User: I'd like to understand the surface that a 63-residue minibinder covers on its target, an HTH merR-type domain-containing protein, and how changes in the binder affect the fit. These are the two chains.
Target: MSLSEIKQLVSVAFQAGRMDAQFEMGLRSDRIRRKDAECYLASKGFEKQMIDKWVKNRLMKEYVGDSKNSPRYYSLKEINELVVSCQIKKMII
Starting binder: QINERERRFIYYQIYYFYYYFLKIVFEVYKILKKKGKGGEIKRIIIELFAFFFEKKEEILKQQ

Here is the predicted structure of the unmutated complex.
């Protein structure tokens, strides 16, 4: 592992931690709609289908409101933990 | 209070920064051990902690 890769991993931890601090302070919503989750994952280089794979493998939850045709929500916190895990594996060769 | 709100934000930044950092340390350890690169683990973990504390100090100084 290069020095640059080590610095990048620390930066990944910092950025994820800053986002969670924003959730804790109420500056950012944790629950997002499917399209927003897909857009966020695309910005991180992940395919849209990753949400379905992660839910199917019980790595993250799909949150459903009342059973009256309610929309589905996803946790940005849970998504970030999975993104961080995948980014670590990608950087280590 | 503005000062208290800023202090709480810095506290949560450091708390969650450390939370994700420890997850990284654990995953790096696991993958290096699985790939038989155990000889590099100590050096890489030491460097990870060095950069973590450097970044932590930067967060504290922005106050």
């Amino acid at each position: 592992m290069s020095l640059s890769e080590i610095k990048q991993l620390v930066s990944v931890a910092f950025q994820a931690g800053r986002m969670d601090a924003q959730f804790e302070m109420g500056l950012r919503s944790d629950r997002i709609r499917r399209k927003d989750a897909e857009c966020y994952l695309a910005s991180k280089g992940f395919e849209k289908q990753m949400i379905d794979k992660w839910v199917k493998n019980r790595l993250m939850k799909e949150y459903v409101g009342d059973s009256k045709n309610s929309p589905r929500y996803y946790s940005l916190k849970e998504i970030n933990e999975l993104v961080v895990s995948c980014q670590i594996k990608k950087m280590i060769i | 209070q503005i000062n208290e709100r800023e202090r709480r934000f810095i506290y949560y930044q450091i708390y969650y920064f450390y939370y994700y950092f420890l997850k990284i340390v654990f995953e790096v350890y696991k993958i290096l051990k699985k790939k038989g690169k155990g000889g590099e683990i100590k050096r890489i973990i030491i460097e990870l902690f060095a950069f973590f504390f450097e970044k932590k100090e930067e967060i504290l100084k922005q106050q």

Expert: The covered surface is mostly helical and largely greasy. The target's L3, I6, L9, V10, A13 and F14 form one stretch, and I88 and I92 form another. Acidic D20, E24 and E81 add charge, and M1, L27 and I93 contribute from loops. Helix 1 of the binder runs along much of this surface, while helix 2 covers the target's M1, L3, I6, K7, V10 and F14. Everything here, shapes and effects alike, comes from a structure prediction model and its scoring of the interface; no experiment has confirmed any of it.

User: Round one is F51V, in the binder's helix 2. What does that substitution do?

Expert: F51V is predicted to be neutral, so F51 stays. The phenylalanine lies against the target's L3, I6, K7 and V10. Valine gives up L3 but keeps the others, and the binder's F21 now reaches V10. Probably the smaller side chain is still greasy enough for this patch.

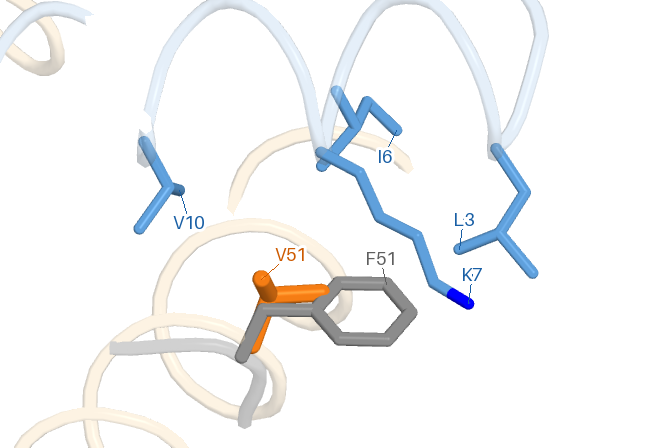
F51V in close-up, with the old side chain gray, the new one orange and the target's L3, I6, K7 and V10 blue. Dashes in these pictures mark polar contacts in a single prediction; the discussion ignores those that don't recur across predictions.

User: Next, K37V, near the start of helix 2. Does losing the charge matter?

Expert: It is predicted to be tolerated, with no real change, and K37 is kept. The lysine only grazes the target's I93, and the valine has no lasting contact with the target. With so little at stake here, a flat result is unsurprising.

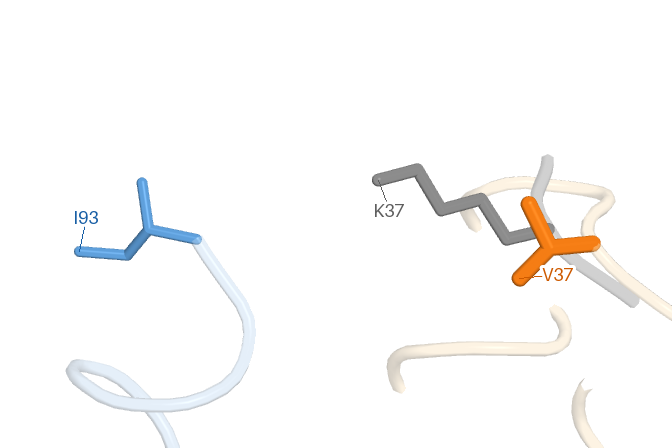
K37V in close-up, with the target's I93.

User: Then Y12R, in helix 1. How does arginine compare with tyrosine?

Expert: The two come out level in the prediction, so the best design so far keeps Y12. The tyrosine rests on the target's A21, E24 and M25. Arginine lets go of A21 and M25 but forms a salt bridge with E24, its positive charge meeting a negative one. That attraction may offset the lost packing.

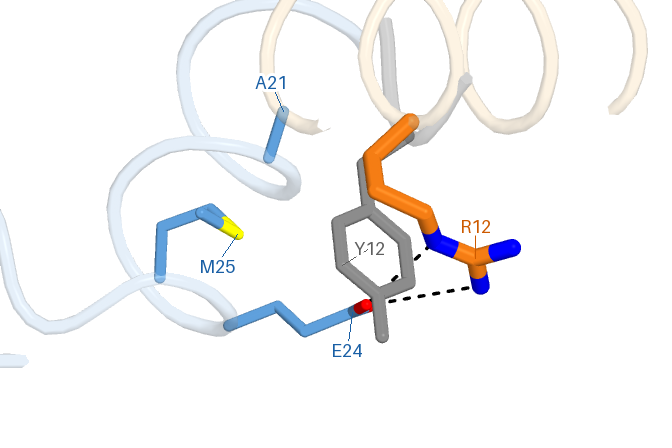
Y12R in close-up, with the target's A21, E24 and M25.

User: Back to position 51, this time F51L. Does leucine behave differently from valine?

Expert: No, F51L is also predicted to be neutral, and F51 remains. Like valine, leucine touches the target's I6, K7 and V10 but not L3. Elsewhere, the binder's R5 gains a hydrogen bond to the backbone of M25. The patch seems to accept greasy side chains of several sizes.

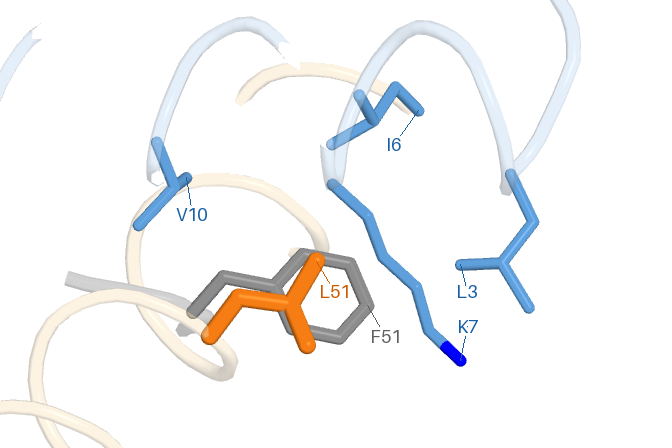
F51L in close-up, with the target's L3, I6, K7 and V10.

User: What about F9M, toward the beginning of helix 1?

Expert: F9M is expected to bind about as well as the best design so far, which is left unchanged. F9 sits against the target's R18, A21, Q22 and M25; methionine keeps all of these except R18. Farther along, the binder's I31 loses its contact with K89. Methionine is also large and greasy, which may be why little changes.

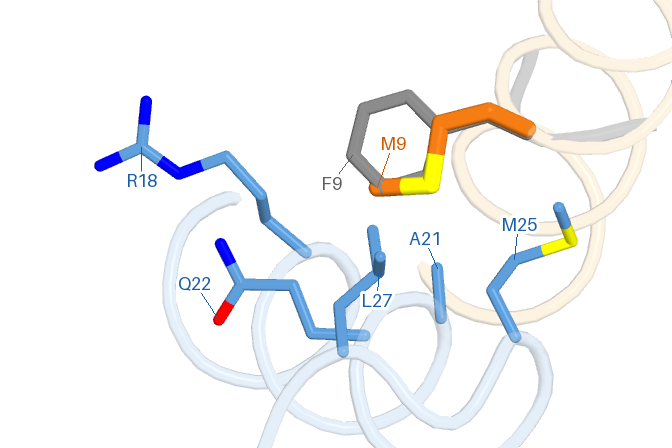
F9M in close-up, with the target's R18, A21, Q22, M25 and L27.

User: And I44V, a slightly smaller side chain in helix 2?

Expert: Predicted to be neutral; I44 is retained. Both side chains pack against the target's M1 and I6. With valine, the binder's F9 also meets L27, and E40 hydrogen-bonds to the backbone of M1, yet these extras bring no predicted gain. Isoleucine and valine are similar enough that an even result is plausible.

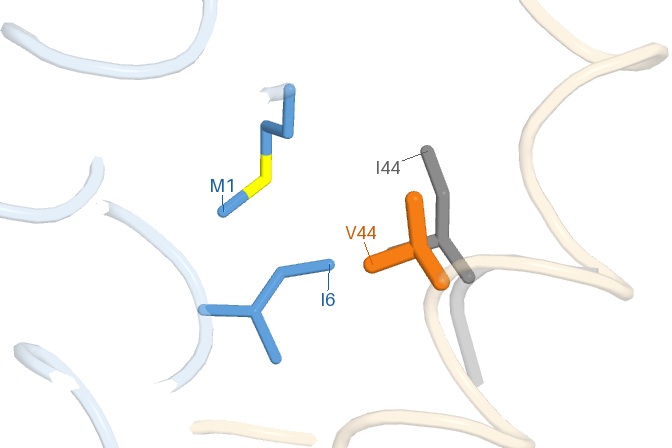
I44V in close-up, with the target's M1 and I6.

User: Now K35N, at the end of helix 1. What happens there?

Expert: K35N is predicted to strengthen binding, so N35 is carried forward. The contacts don't explain why: the lysine makes only light contact with the target's I92 and I93, and the asparagine has no steady contact at all. The substitution removes a positive charge and shortens the side chain, but which of these helps, if either, is unclear.

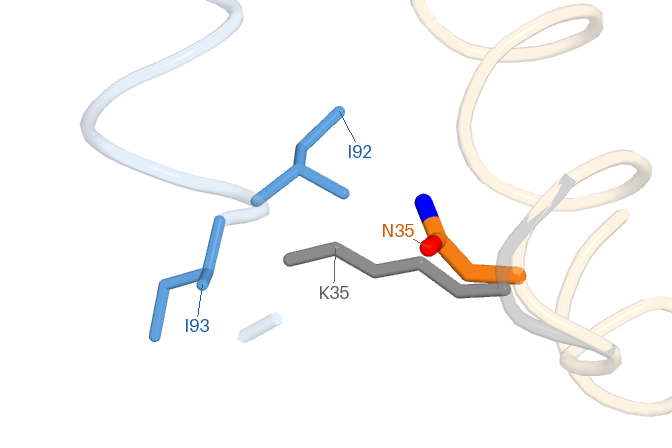
K35N in close-up, with the target's I92 and I93.

User: With N35 in place, the next substitution is I31L, also in helix 1. Does the shape of the greasy side chain count?

Expert: Apparently so: I31L comes out ahead in the prediction, and L31 joins N35 in the best design so far. The isoleucine touches the target's I88, K89 and I92, while the leucine holds on to K89 and I92. Fewer neighbors would not suggest a gain, so the contacts leave this one unexplained. The two side chains are equally greasy and differ only in branching.

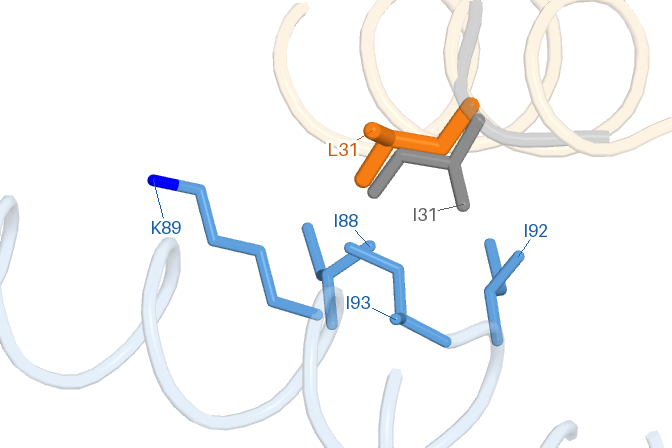
I31L in close-up, with the target's I88, K89, I92 and I93.

User: Next comes K55M in helix 2. Does a greasy side chain do better than a charged one?

Expert: Not noticeably; K55M is predicted to be neutral, and K55 stays. The lysine lies along the target's F14. Methionine does too and adds V10, while the binder's Q13 picks up R18. The additional greasy contact may simply be too small to register.

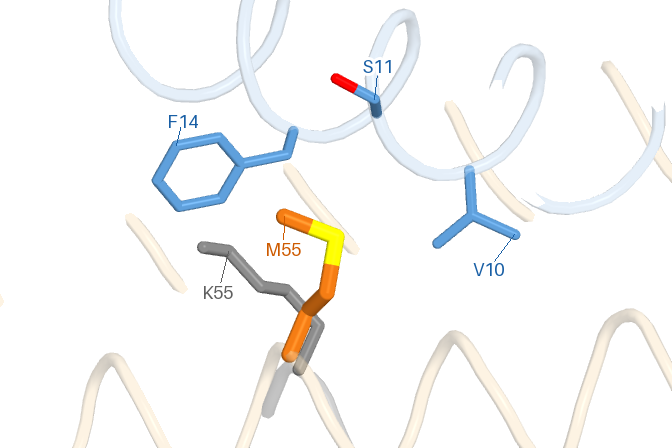
K55M in close-up, with the target's V10, S11 and F14.

User: At the same position, K55R?

Expert: Again there is no meaningful predicted change, and K55 is kept. Arginine packs against the target's F14 just as lysine does. Both are long and positively charged, so they can plausibly stand in for each other.

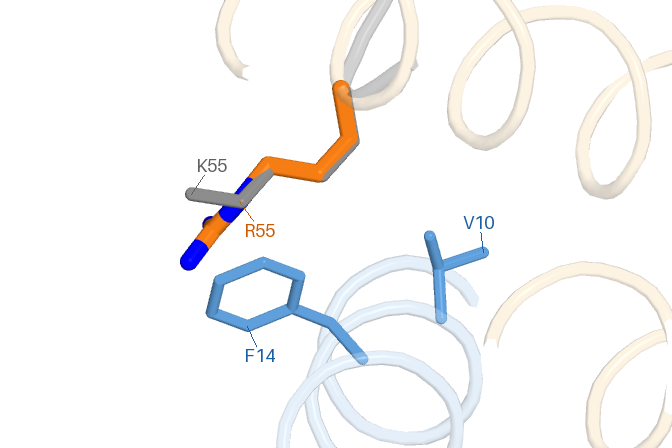
K55R in close-up, with the target's V10 and F14.

User: F52Y sits beside F51 in helix 2. What does the added hydroxyl do?

Expert: Very little: the substitution is predicted to be tolerated, leaving F52 in place. Both side chains reach only the edge of the target's V10. A residue so marginal to the interface probably has little influence on it.

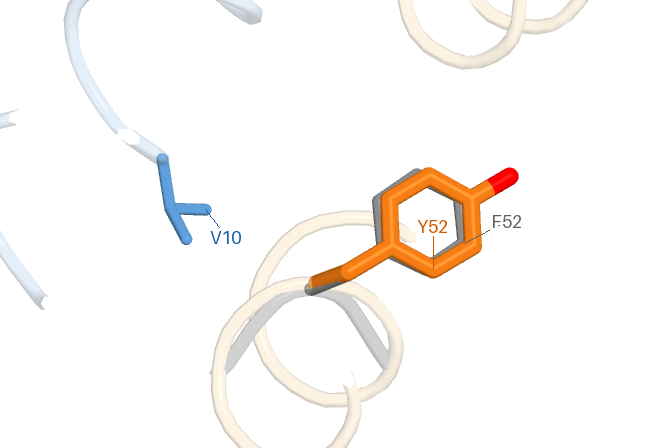
F52Y in close-up, with the target's V10.

User: Position 31 comes up again, with L31Y. Can an aromatic side chain sit there?

Expert: L31Y is predicted to weaken binding, so L31 remains. Leucine packs on the target's K89 and I92; tyrosine shifts to I92 and I93. Around it, the binder's L32 loses I92, I24 loses V84, and K37 loses its hydrogen bond to the backbone of I92. New contacts from Y20 to V84 and V28 to M1 don't make up for this. The bulkier ring may disturb its neighbors.

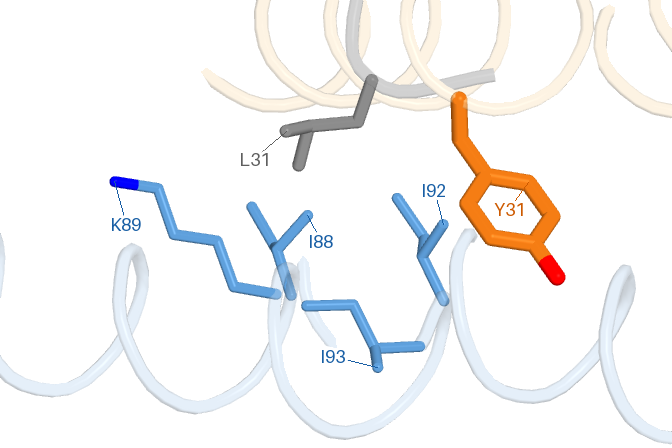
L31Y in close-up, with the target's I88, K89, I92 and I93.

User: Then Y20N, midway along helix 1. That swaps a large aromatic for a small polar side chain.

Expert: Y20N is expected to be a stronger binder, and N20 is carried forward with N35 and L31. The tyrosine packs on the target's A13, A16, G17 and D20 and hydrogen-bonds to D20. Asparagine gives up the packing on G17 and D20 but keeps A13, A16 and the hydrogen bond, while the binder's F21 now touches A13. Perhaps a smaller polar group suits this spot of small residues beside an acid.

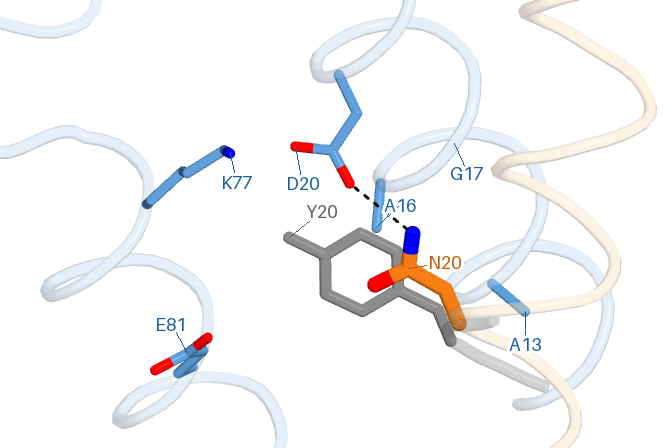
Y20N in close-up, with the target's A13, A16, G17, D20, K77 and E81.

User: Now E40R, in helix 2, a full reversal of charge?

Expert: Even so, it is predicted to be neutral, and E40 stays. Either side chain has only slight contact with the target's M1. The binder's R43 does lose a hydrogen bond to the backbone of M1, without a visible penalty. Position 40 is probably too peripheral for its charge to matter much.

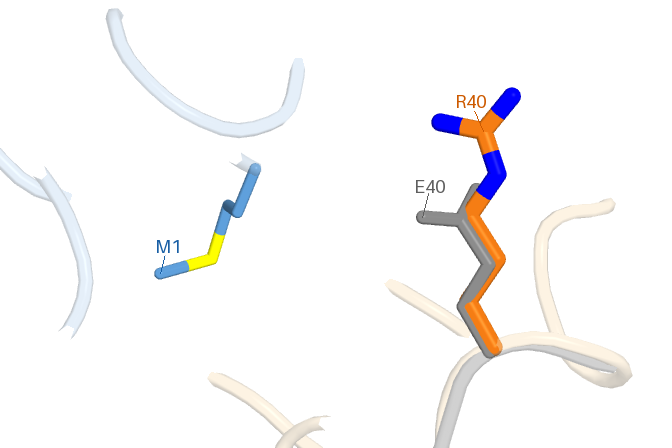
E40R in close-up, with the target's M1.

User: L31F puts a ring at position 31 without tyrosine's hydroxyl. How does it fare?

Expert: It is predicted to be strongly damaging, and L31 is kept. Leucine sits against the target's I88, K89 and I92, whereas phenylalanine moves to I92 and I93. The binder's L32 loses I92 and F21 loses A13; I24 gains only V12. Since both aromatics fall behind here, the bulky ring looks a likelier culprit than tyrosine's polarity.

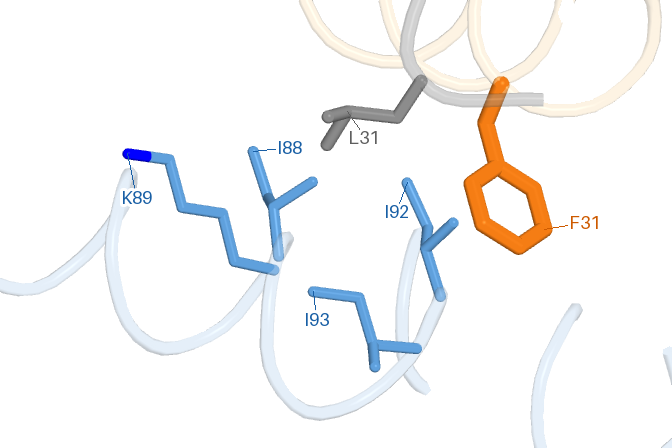
L31F in close-up, with the target's I88, K89, I92 and I93.

User: K37E reverses the charge at position 37. What follows?

Expert: No real change is predicted, so K37 stays. The lysine hydrogen-bonds to the backbone of the target's I92, and glutamate merely brushes that residue. The binder's N35, however, now packs on I92 and hydrogen-bonds to its backbone, which may compensate.

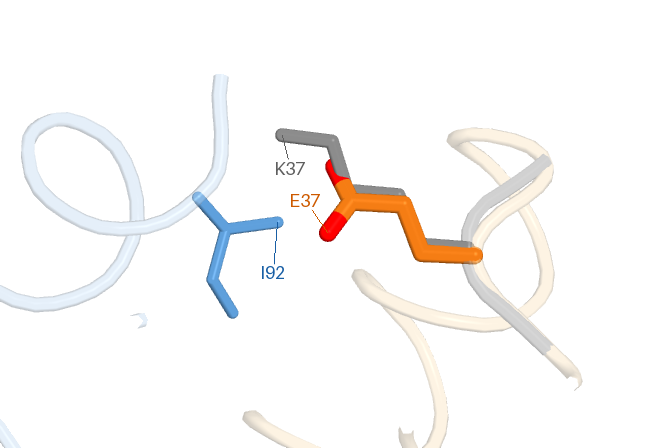
K37E in close-up, with the target's I92.

User: And E47D, in helix 2, which keeps the charge but shortens the side chain?

Expert: The prediction puts it level with the best design so far, and E47 is retained. Both acids pack on the target's I6. Same charge, nearly the same size: an even result fits.

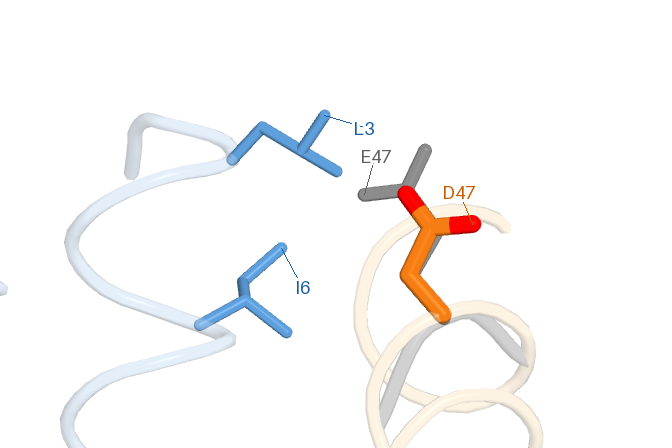
E47D in close-up, with the target's L3 and I6.

User: So which design ends up best?

Expert: The one combining K35N, I31L and Y20N, predicted to be a far stronger binder than the starting design.
Best design: QINERERRFIYYQIYYFYYNFLKIVFEVYKLLKKNGKGGEIKRIIIELFAFFFEKKEEILKQQ

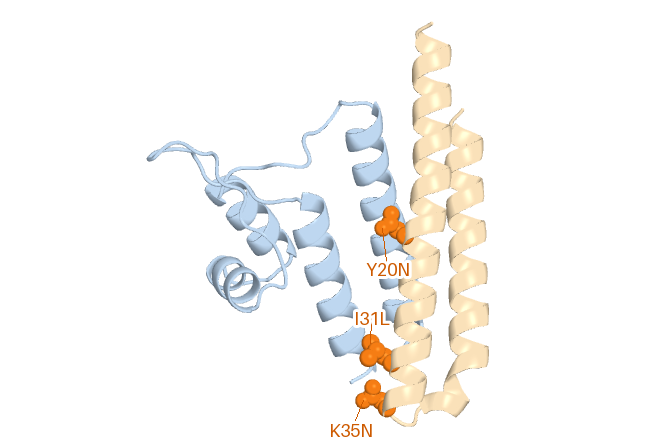
The whole final complex, with the target pale blue, the binder pale orange, and the side chains that differ from the start shown as orange spheres.

User: What, then, does this target want from a binder?

Expert: The predictions favor a greasy core with polar groups placed near the target's acids. In helix 1, F17, I24, V28 and L31 cover the target's V10, A13, F14, I88 and I92; in helix 2, I44, L48 and F51 cover M1, L3, I6, K7 and V10. Of these, only 31, 44 and 51 were varied. Position 31 is the most sensitive: leucine is favored over isoleucine, and tyrosine and phenylalanine are best avoided. Position 51 accepts phenylalanine, leucine or valine, and 44 accepts isoleucine or valine.

Near the target's D20, asparagine at position 20 is favored over tyrosine. Near E24, position 12 can be tyrosine or arginine, and Y16, never varied, hydrogen-bonds to that same acid. Position 9 takes phenylalanine or methionine, 55 takes lysine, arginine or methionine, and 47 takes either acid. Asparagine is favored over lysine at 35, for reasons the contacts don't reveal. Positions 37, 40 and 52 look forgiving in the swaps tried, so they offer less to gain. Above all, a new contact is not a gain in itself: several substitutions added some without any predicted benefit.